Scientist: The target is the HicB-like antitoxin domain-containing protein from Treponema vincentii, with this sequence: MRKMTYLAVFEPVGNGAYSIYFPNVLGCVSYGKNFQEAQAMAQEALELHIYGLEKDGDELPVENFSDIQVEAGDIVCAITIYPDVVKKQMDNRRVRTNCTIPYHLKRKAEAQGINFSQVLETALEELCS

The starting design is a 63-residue minibinder: MSEEEKERIIDLFEKVIEKYPDELKESSIAQAKMVMRFLKSGEITPKAAKNFLEGFMKKLKKR

Backbone model:
Amino acid sequence: MRKMTYLAVFEPVGNGAYSIYFPNVLGCVSYGKNFQEAQAMAQEALELHIYGLEKDGDELPVENFSDIQVEAGDIVCAITIYPDVVKKQMDNRRVRTNCTIPYHLKRKAEAQGINFSQVLETALEELCS
Amino acid sequence: MSEEEKERIIDLFEKVIEKYPDELKESSIAQAKMVMRFLKSGEITPKAAKNFLEGFMKKLKKR
């Protein structure tokens, strides 16, 4: 199973909160109101950023653990993600889809207790295979 | 240091969004606006905002 590790820099911004950036993952930033939230937000930001890069066919950042410039009070954490797990999670996420069907079909389906979302999902799985 | 730098960074973001409306995805514009808001509120630092801007500009140079 693929894994990737990047360094995150947590910069204190007052009241126990942190601003977060990844020195080698340009464009990946986040924040958290406390350290525990900041760790969770850093993980999610990195996961979504890498997911977006792969989805778009962009080059992935090189893993580099040296030459990190930090200020007093900053915290450096290694954040490890599993991109294949993230991709599976994103593919299985439920989203709202609006559609219309003929009235007579809607009445018949409702009278039979048919779950419209399940029927749609099953049909799409068959058509997209 | 930080207030003048914040305003310069925000101004640069706004100019890039205005200049390249067809080259930017709607989601990228939304993310940039969120980063600008967080910079204004002090939730992220100018250093983090610059890191974001570098990535933003790199995507524009590719396509």
């Amino acid at each position: 199973m693929r894994k990737m590790t990047y360094l995150a820099v947590f910069e204190p911004v007052g009241n126990g909160a942190y601003s977060i950036y990844f020195p080698n993952v340009l464009g990946c930033v986040s924040y958290g109101k406390n350290f525990q939230e900041a760790q969770a937000m850093a993980q999610e930001a990195l996961e979504l950023h890498i997911y977006g890069l792969e989805k778009d066919g962009d080059e992935l950042p090189v893993e580099n653990f040296s030459d990190i410039q930090v200020e007093a009070g900053d915290i450096v954490c290694a954040i490890t993600i599993y991109p294949d797990v993230v991709k599976k999670q994103m593919d299985n996420r439920r989203v709202r889809t609006n559609c219309t069907i003929p009235y007579h079909l809607k009445r018949k389906a409702e009278a039979q207790g048919i779950n419209f979302s399940q029927v749609l999902e099953t049909a799409l799985e068959e058509l997209c295979s | 240091m930080s207030e003048e730098e914040k305003e310069r960074i925000i101004d640069l973001f706004e100019k890039v969004i205005e200049k390249y409306p067809d080259e930017l995805k709607e989601s990228s514009i939304a993310q940039a606006k969120m980063v600008m808001r967080f910079l204004k509120s002090g939730e992220i630092t100018p250093k983090a905002a610059k890191n974001f801007l570098e990535g933003f500009m790199k995507k524009l140079k590719k396509r």

How does it sit?

Colleague: Its third helix and the preceding loop lie against the target's strands and a neighbouring loop. Binder Glu43 rests on target Tyr31, and binder Thr45 hydrogen-bonds to target Glu11 and Ser19. Along the helix, Lys47, Ala48, Asn51, Phe52 and Glu54 cover target Tyr21, Leu26, Gly27 and Val29. All structures and binding effects here are computed, and none is measured.

Scientist: Taking that design as the template, how does replacing binder glycine 55 with tyrosine change affinity?

Colleague: It probably leaves it unchanged. Gly55, in the third helix, only grazes target Leu26 and Gly27. Tyrosine packs against both and reaches His49, but binder Asn51 loses its backbone-to-backbone hydrogen bond with Gly27. The template stays.

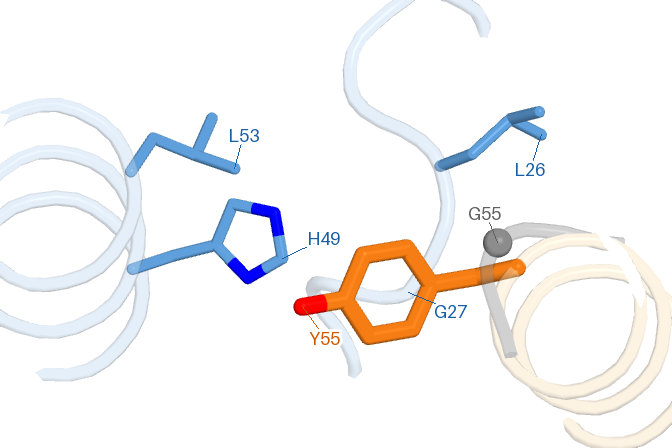
Glycine 55 to tyrosine near target Leu26, Gly27 and His49, with the old residue gray, the new one orange and target residues blue. The close-ups each come from a single predicted structure, whose polar contacts are dashed; only those that persist from model to model count as bonds in the text.

Scientist: Might a mutant with glutamate 43 to leucine and threonine 45 to lysine be expected to bind more poorly?

Colleague: No, predicted binding is similar, so neither is kept. Leu43 rests on target Tyr31 as glutamate does. Lys45 gives up the hydrogen bond to target Glu11, but bonds to the Pro12 backbone, reaches Val13 and still packs on Ser19, perhaps an even trade.

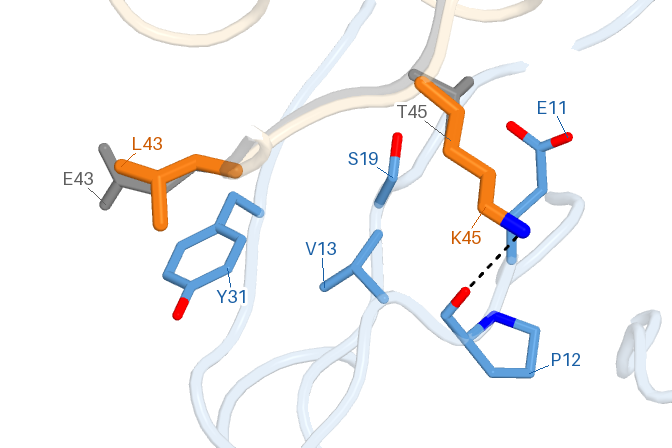
Glutamate 43 to leucine and threonine 45 to lysine, with target Glu11, Pro12, Val13, Ser19 and Tyr31.

Scientist: Does phenylalanine 56 to leucine represent an improvement in binding?

Colleague: Yes, a predicted improvement, and this mutant becomes the template. Neither side chain at this third-helix position touches the target steadily, so contacts don't explain it. Leucine may suit the binder's own packing better.

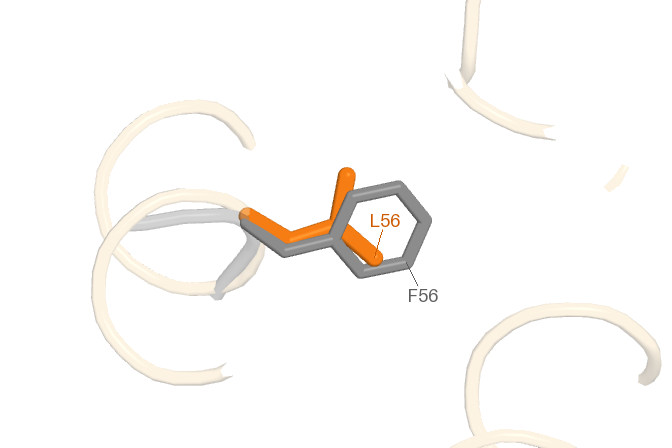
Phenylalanine 56 to leucine, with no target residue close enough to draw.

Scientist: Can you tell me whether valine 35 to alanine loses or gains affinity relative to the template?

Colleague: It is predicted to lose affinity, so valine stays. From the second helix, Val35 brushes target Val29, while alanine makes no lasting contact. Trimming it may leave a gap beside that hydrophobic residue or within the binder.

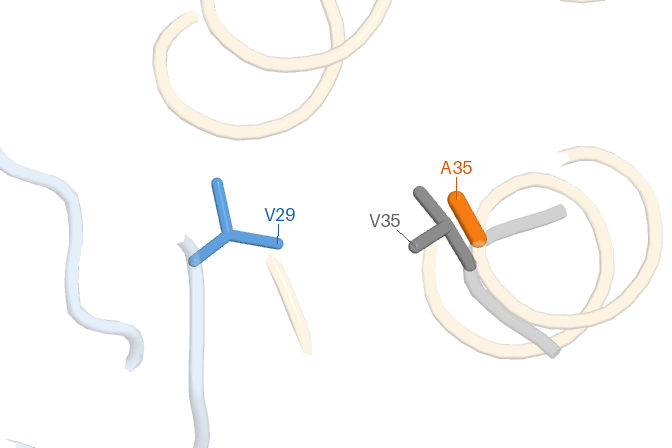
Valine 35 to alanine beside target Val29.

Scientist: Predict the direction in which lysine 62 to arginine shifts affinity.

Colleague: Neither direction; affinity is likely unchanged. At the end of the third helix, either positive side chain forms a salt bridge with target Asp58. Arginine adds packing there without evident benefit, and lysine remains.

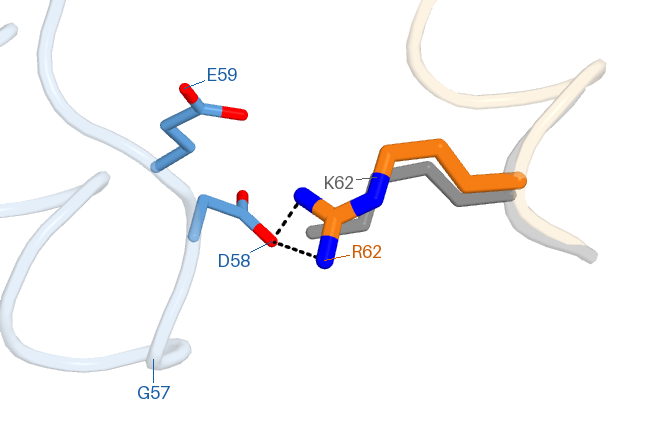
Lysine 62 to arginine near target Gly57, Asp58 and Glu59.

Scientist: Could glutamine 31 to glutamate give the binder a tighter hold?

Colleague: No, the modelled hold stays similar. Gln31, in the second helix, just reaches target Gly27, and glutamate loses that faint contact, which seems to matter little in this template. Glutamine stays.

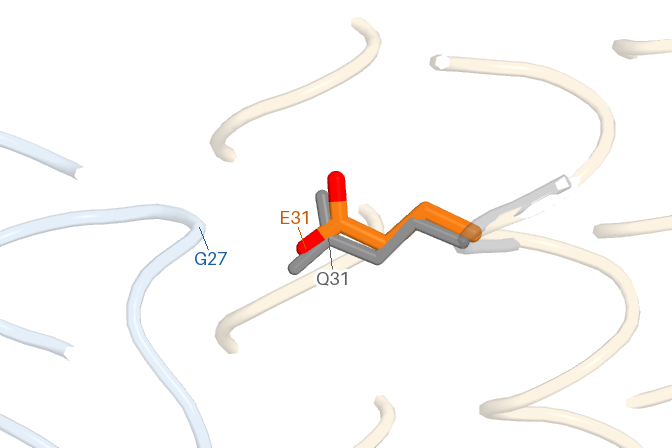
Glutamine 31 to glutamate beside target Gly27.

Scientist: How do isoleucine 44 to leucine and phenylalanine 52 to valine together change affinity?

Colleague: They probably raise it, and both enter the template. In the loop, Ile44 only skims target Ser19, Val29, Ser30 and Tyr31, whereas leucine settles on Val29. Val52 keeps phenylalanine's contacts with target Gly27 and Val29. Binder Gln31 gains a hydrogen bond to the Gly27 backbone, while Asn51 loses its backbone-to-backbone bond there. Aliphatic side chains may fit this patch more snugly, but neither replacement can be credited alone.

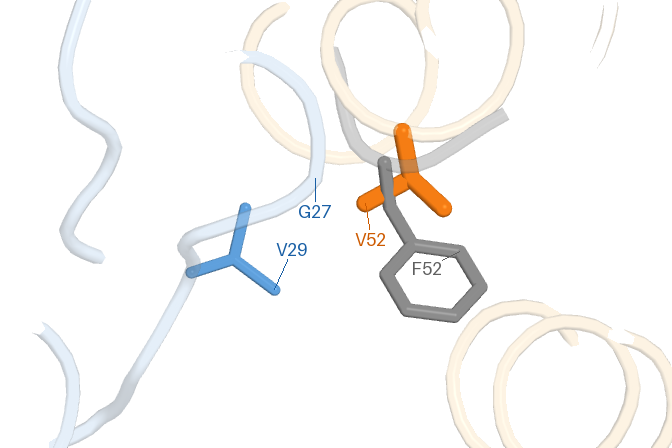
Phenylalanine 52 to valine against target Gly27 and Val29.

Scientist: Might glutamate 7 to glutamine with serine 27 to lysine be expected to bind more poorly?

Colleague: No, binding should be similar in the model. Position 7, in the first helix, has no steady target contact either way. Lys27, in the second, adds a salt bridge to target Asp56 that serine lacks. Exposed charge pairs often gain little because water competes for them. Neither is kept.

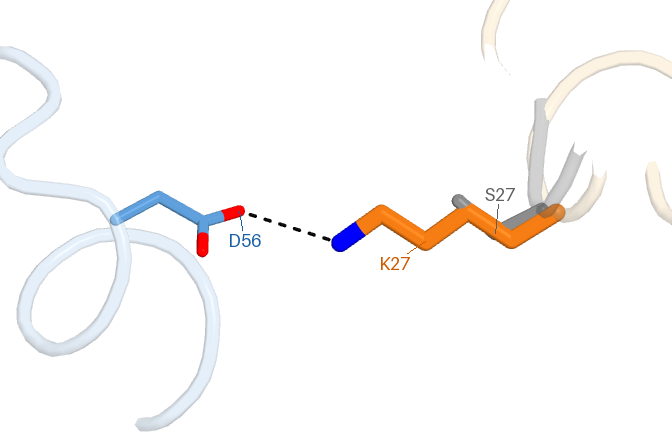
Serine 27 to lysine near target Asp56.

Scientist: Is lysine 47 to leucine with valine 52 to serine an improvement?

Colleague: No, a predicted regression, and both are dropped. Leu47 still packs on target Glu11 and Tyr21 but cannot form lysine's salt bridge with Glu71. Ser52 loses packing on target Gly27 and puts a polar group against Val29. Either could be responsible, even though binder Asn51 regains its backbone-to-backbone bond.

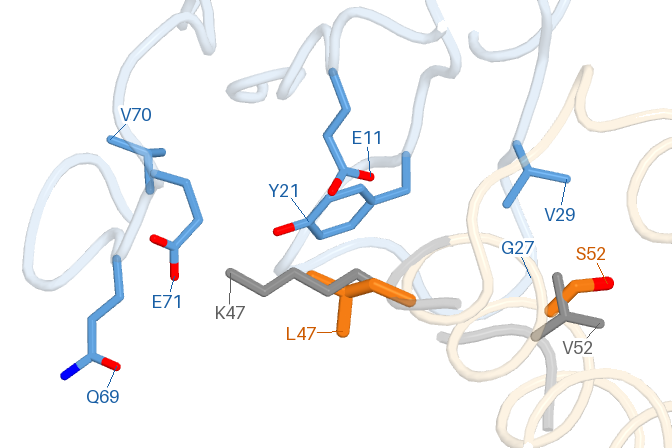
Lysine 47 to leucine and valine 52 to serine, with target Glu11, Tyr21, Gly27, Val29 and Glu71.

Scientist: Does asparagine 51 to isoleucine with lysine 58 to leucine lose or gain affinity?

Colleague: It loses a great deal of predicted affinity, and the template stands. Asn51 hydrogen-bonds to the backbone of target Phe22 and Gly27. Isoleucine keeps the packing on Tyr21 and Leu26 and gains a backbone-to-backbone bond with Gly27, but its side chain cannot hydrogen-bond. Binder Lys47 also loses its bridge to Glu71. Position 58 only grazes target Leu26 either way, so I suspect the missing asparagine amide, though this mutant doesn't isolate it.

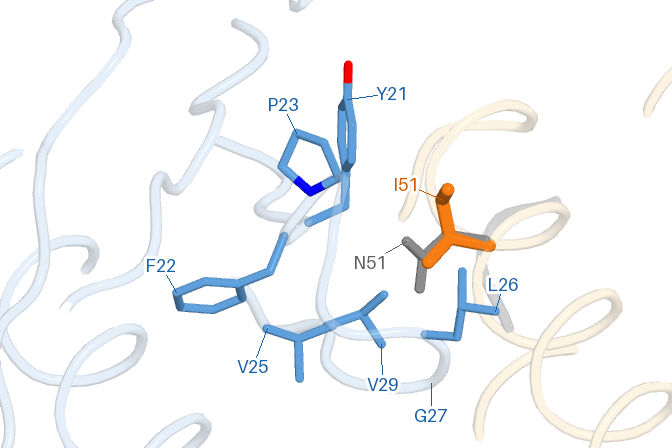
Asparagine 51 to isoleucine among target Tyr21, Phe22, Leu26 and Gly27.

Scientist: Which way do you predict leucine 44 to threonine shifts affinity?

Colleague: Downward; affinity likely drops, so leucine stays. Threonine trades packing on target Val29 for a hydrogen bond to Ser19, while neighbouring binder Thr45 loses its own backbone bond and packing with Ser19. The new polar contact seems to come at the expense of a better arrangement.

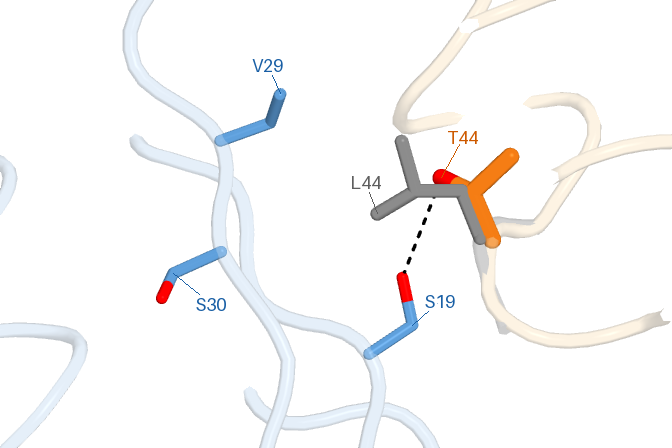
Leucine 44 to threonine near target Ser19, Val29 and Ser30.

Scientist: Could isoleucine 17 to leucine tighten the hold?

Colleague: No, the computed hold is similar. This swaps one hydrophobic isomer for another in the first helix, where neither engages the target. Isoleucine remains.

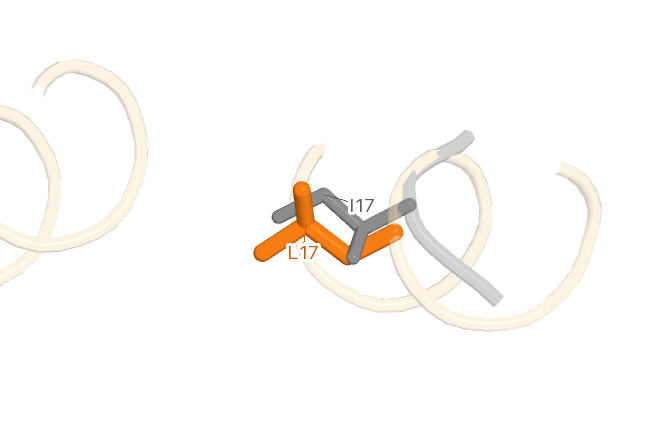
Isoleucine 17 to leucine, with no target residue close enough to draw.

Scientist: How does glycine 55 to tyrosine, now with lysine 61 to alanine, change affinity?

Colleague: It probably leaves it unchanged, and neither is adopted. Tyr55 again covers target Leu26, Gly27 and His49, where glycine just brushes Leu26. However, binder Ala48 and Asn51 lose their packing on target Tyr21, and Ala48 meets Val29 instead. Position 61, late in the third helix, makes no steady contact either way.

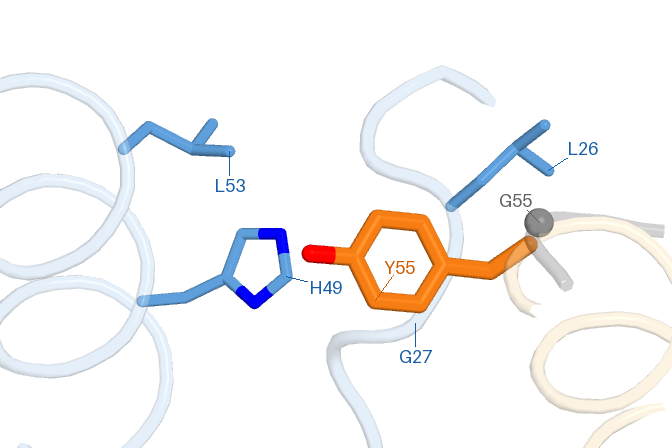
Glycine 55 to tyrosine near target Leu26, Gly27, His49 and Leu53.

Scientist: Might proline 21 to alanine with glycine 55 to tyrosine bind more poorly?

Colleague: No, similar binding is expected, leaving the template as it is. Binder position 21 lies in a loop without steady target contact. Tyr55 brings the same added packing and the same losses at target Tyr21, so the ring appears to redistribute contact without a net gain.

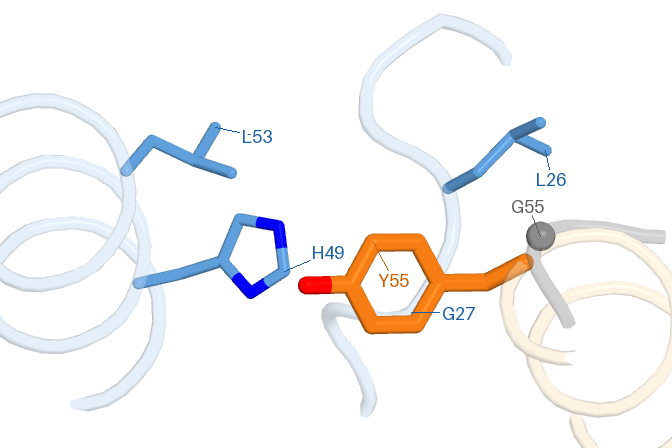
Glycine 55 to tyrosine, with target Leu26, Gly27 and His49 alongside.

Scientist: Does glutamate 54 to isoleucine with lysine 58 to glutamate improve binding?

Colleague: No, predicted binding is neither better nor worse, and neither is kept. Both sit in the third helix by target Leu26. Ile54 packs on it as glutamate does, and position 58 barely reaches it with either charge. Glutamate's carbon stem may already supply the useful contact.

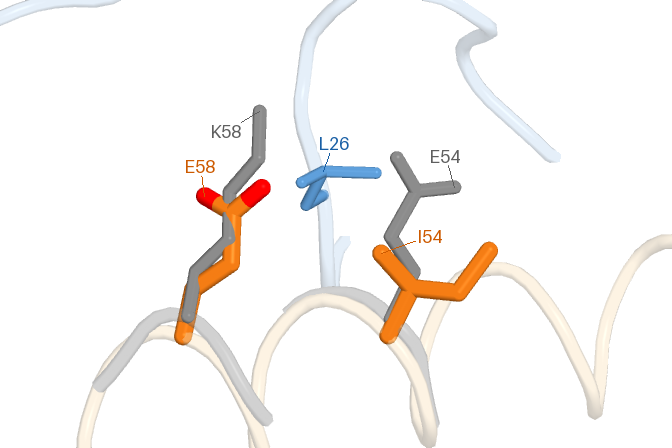
Glutamate 54 to isoleucine and lysine 58 to glutamate beside target Leu26.

Scientist: Does methionine 34 to arginine lose or gain affinity against the template?

Colleague: Neither, by the prediction. This second-helix position has no lasting target contact before or after, so the new charge finds no partner there. Methionine stays.

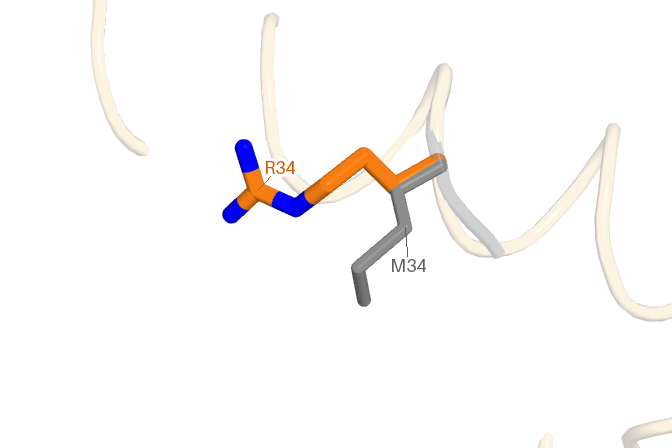
Methionine 34 to arginine, with no target residue close enough to draw.

Scientist: Predict how threonine 45 to tyrosine shifts affinity.

Colleague: Sharply downward in the prediction, so threonine stays. Tyrosine keeps the backbone bond to target Ser19 and packs on Glu11 and Val13, and binder Ala48 gains contact with Val29. But the hydrogen bond to Glu11 and the packing on Ser19 disappear. The Lys45 mutant also lacks that Glu11 bond and is tolerated, so the likelier problem is a rigid ring that cannot nestle against Ser19.

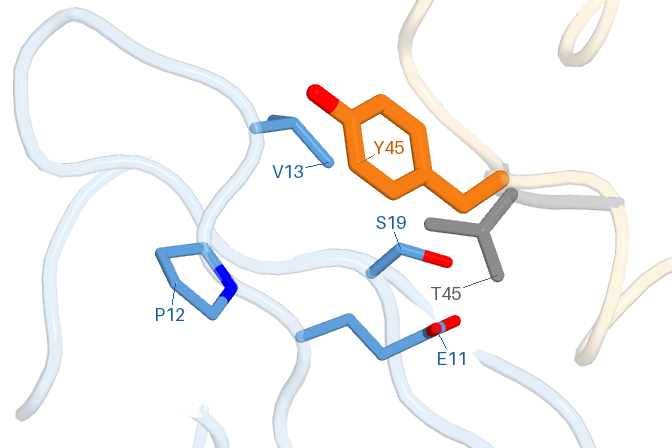
Threonine 45 to tyrosine among target Glu11, Pro12, Val13 and Ser19.

Scientist: Could glutamate 54 to arginine with lysine 58 to arginine give a tighter hold?

Colleague: No, the predicted hold stays similar, and neither is taken up. Arg54 retains the packing on target Leu26, and Arg58 packs where lysine only brushes it. This edge seems fairly indifferent to charge.

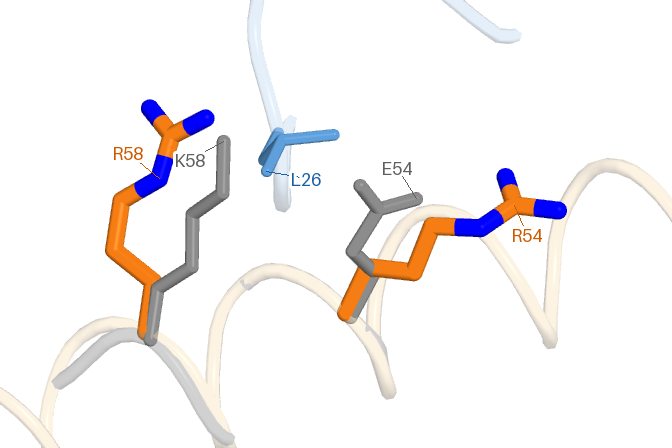
Glutamate 54 to arginine and lysine 58 to arginine beside target Leu26.

Scientist: Which design comes out best overall?

Colleague: The one carrying phenylalanine 56 to leucine, isoleucine 44 to leucine and phenylalanine 52 to valine. It is predicted to bind far better than the start, with a confidently modelled interface that also includes a salt bridge from binder Lys25 to target Asp56. Its sequence is: MSEEEKERIIDLFEKVIEKYPDELKESSIAQAKMVMRFLKSGELTPKAAKNVLEGLMKKLKKR

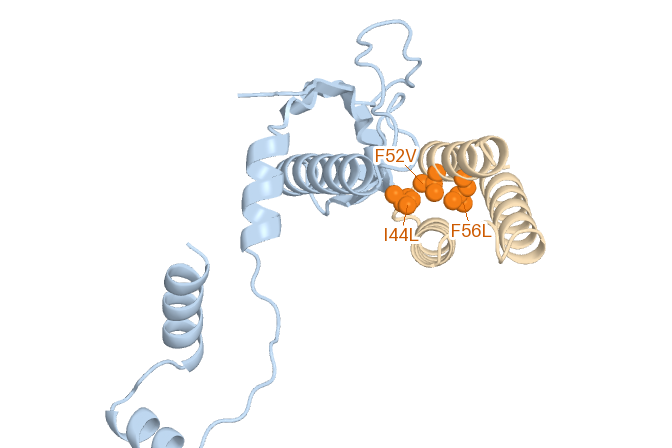
The final complex, with the target pale blue, the binder pale orange and side chains that differ from the start as orange spheres.

Scientist: So what does this target want from a binder?

Colleague: The predictions favor aliphatic side chains around target Val29: binder Leu44 and Val52, supported by Val35. Leucine is also preferred to phenylalanine at 56, away from direct contact. On the polar side, they favor compact Thr45 against target Glu11 and Ser19, Lys47 paired with Glu71, and Asn51 bonding to the backbone of Phe22 and Gly27. The evidence for positions 47, 51 and 52 comes only from paired replacements.

They argue against a bulky ring at 45, shrinking 35, small polar residues at 44 or 52, and purely hydrophobic ones at 47 or 51. Extra packing around target Leu26 or an added salt bridge to Asp56 brings no predicted gain, so preserving the central fit appears to matter more than adding contacts at its edges.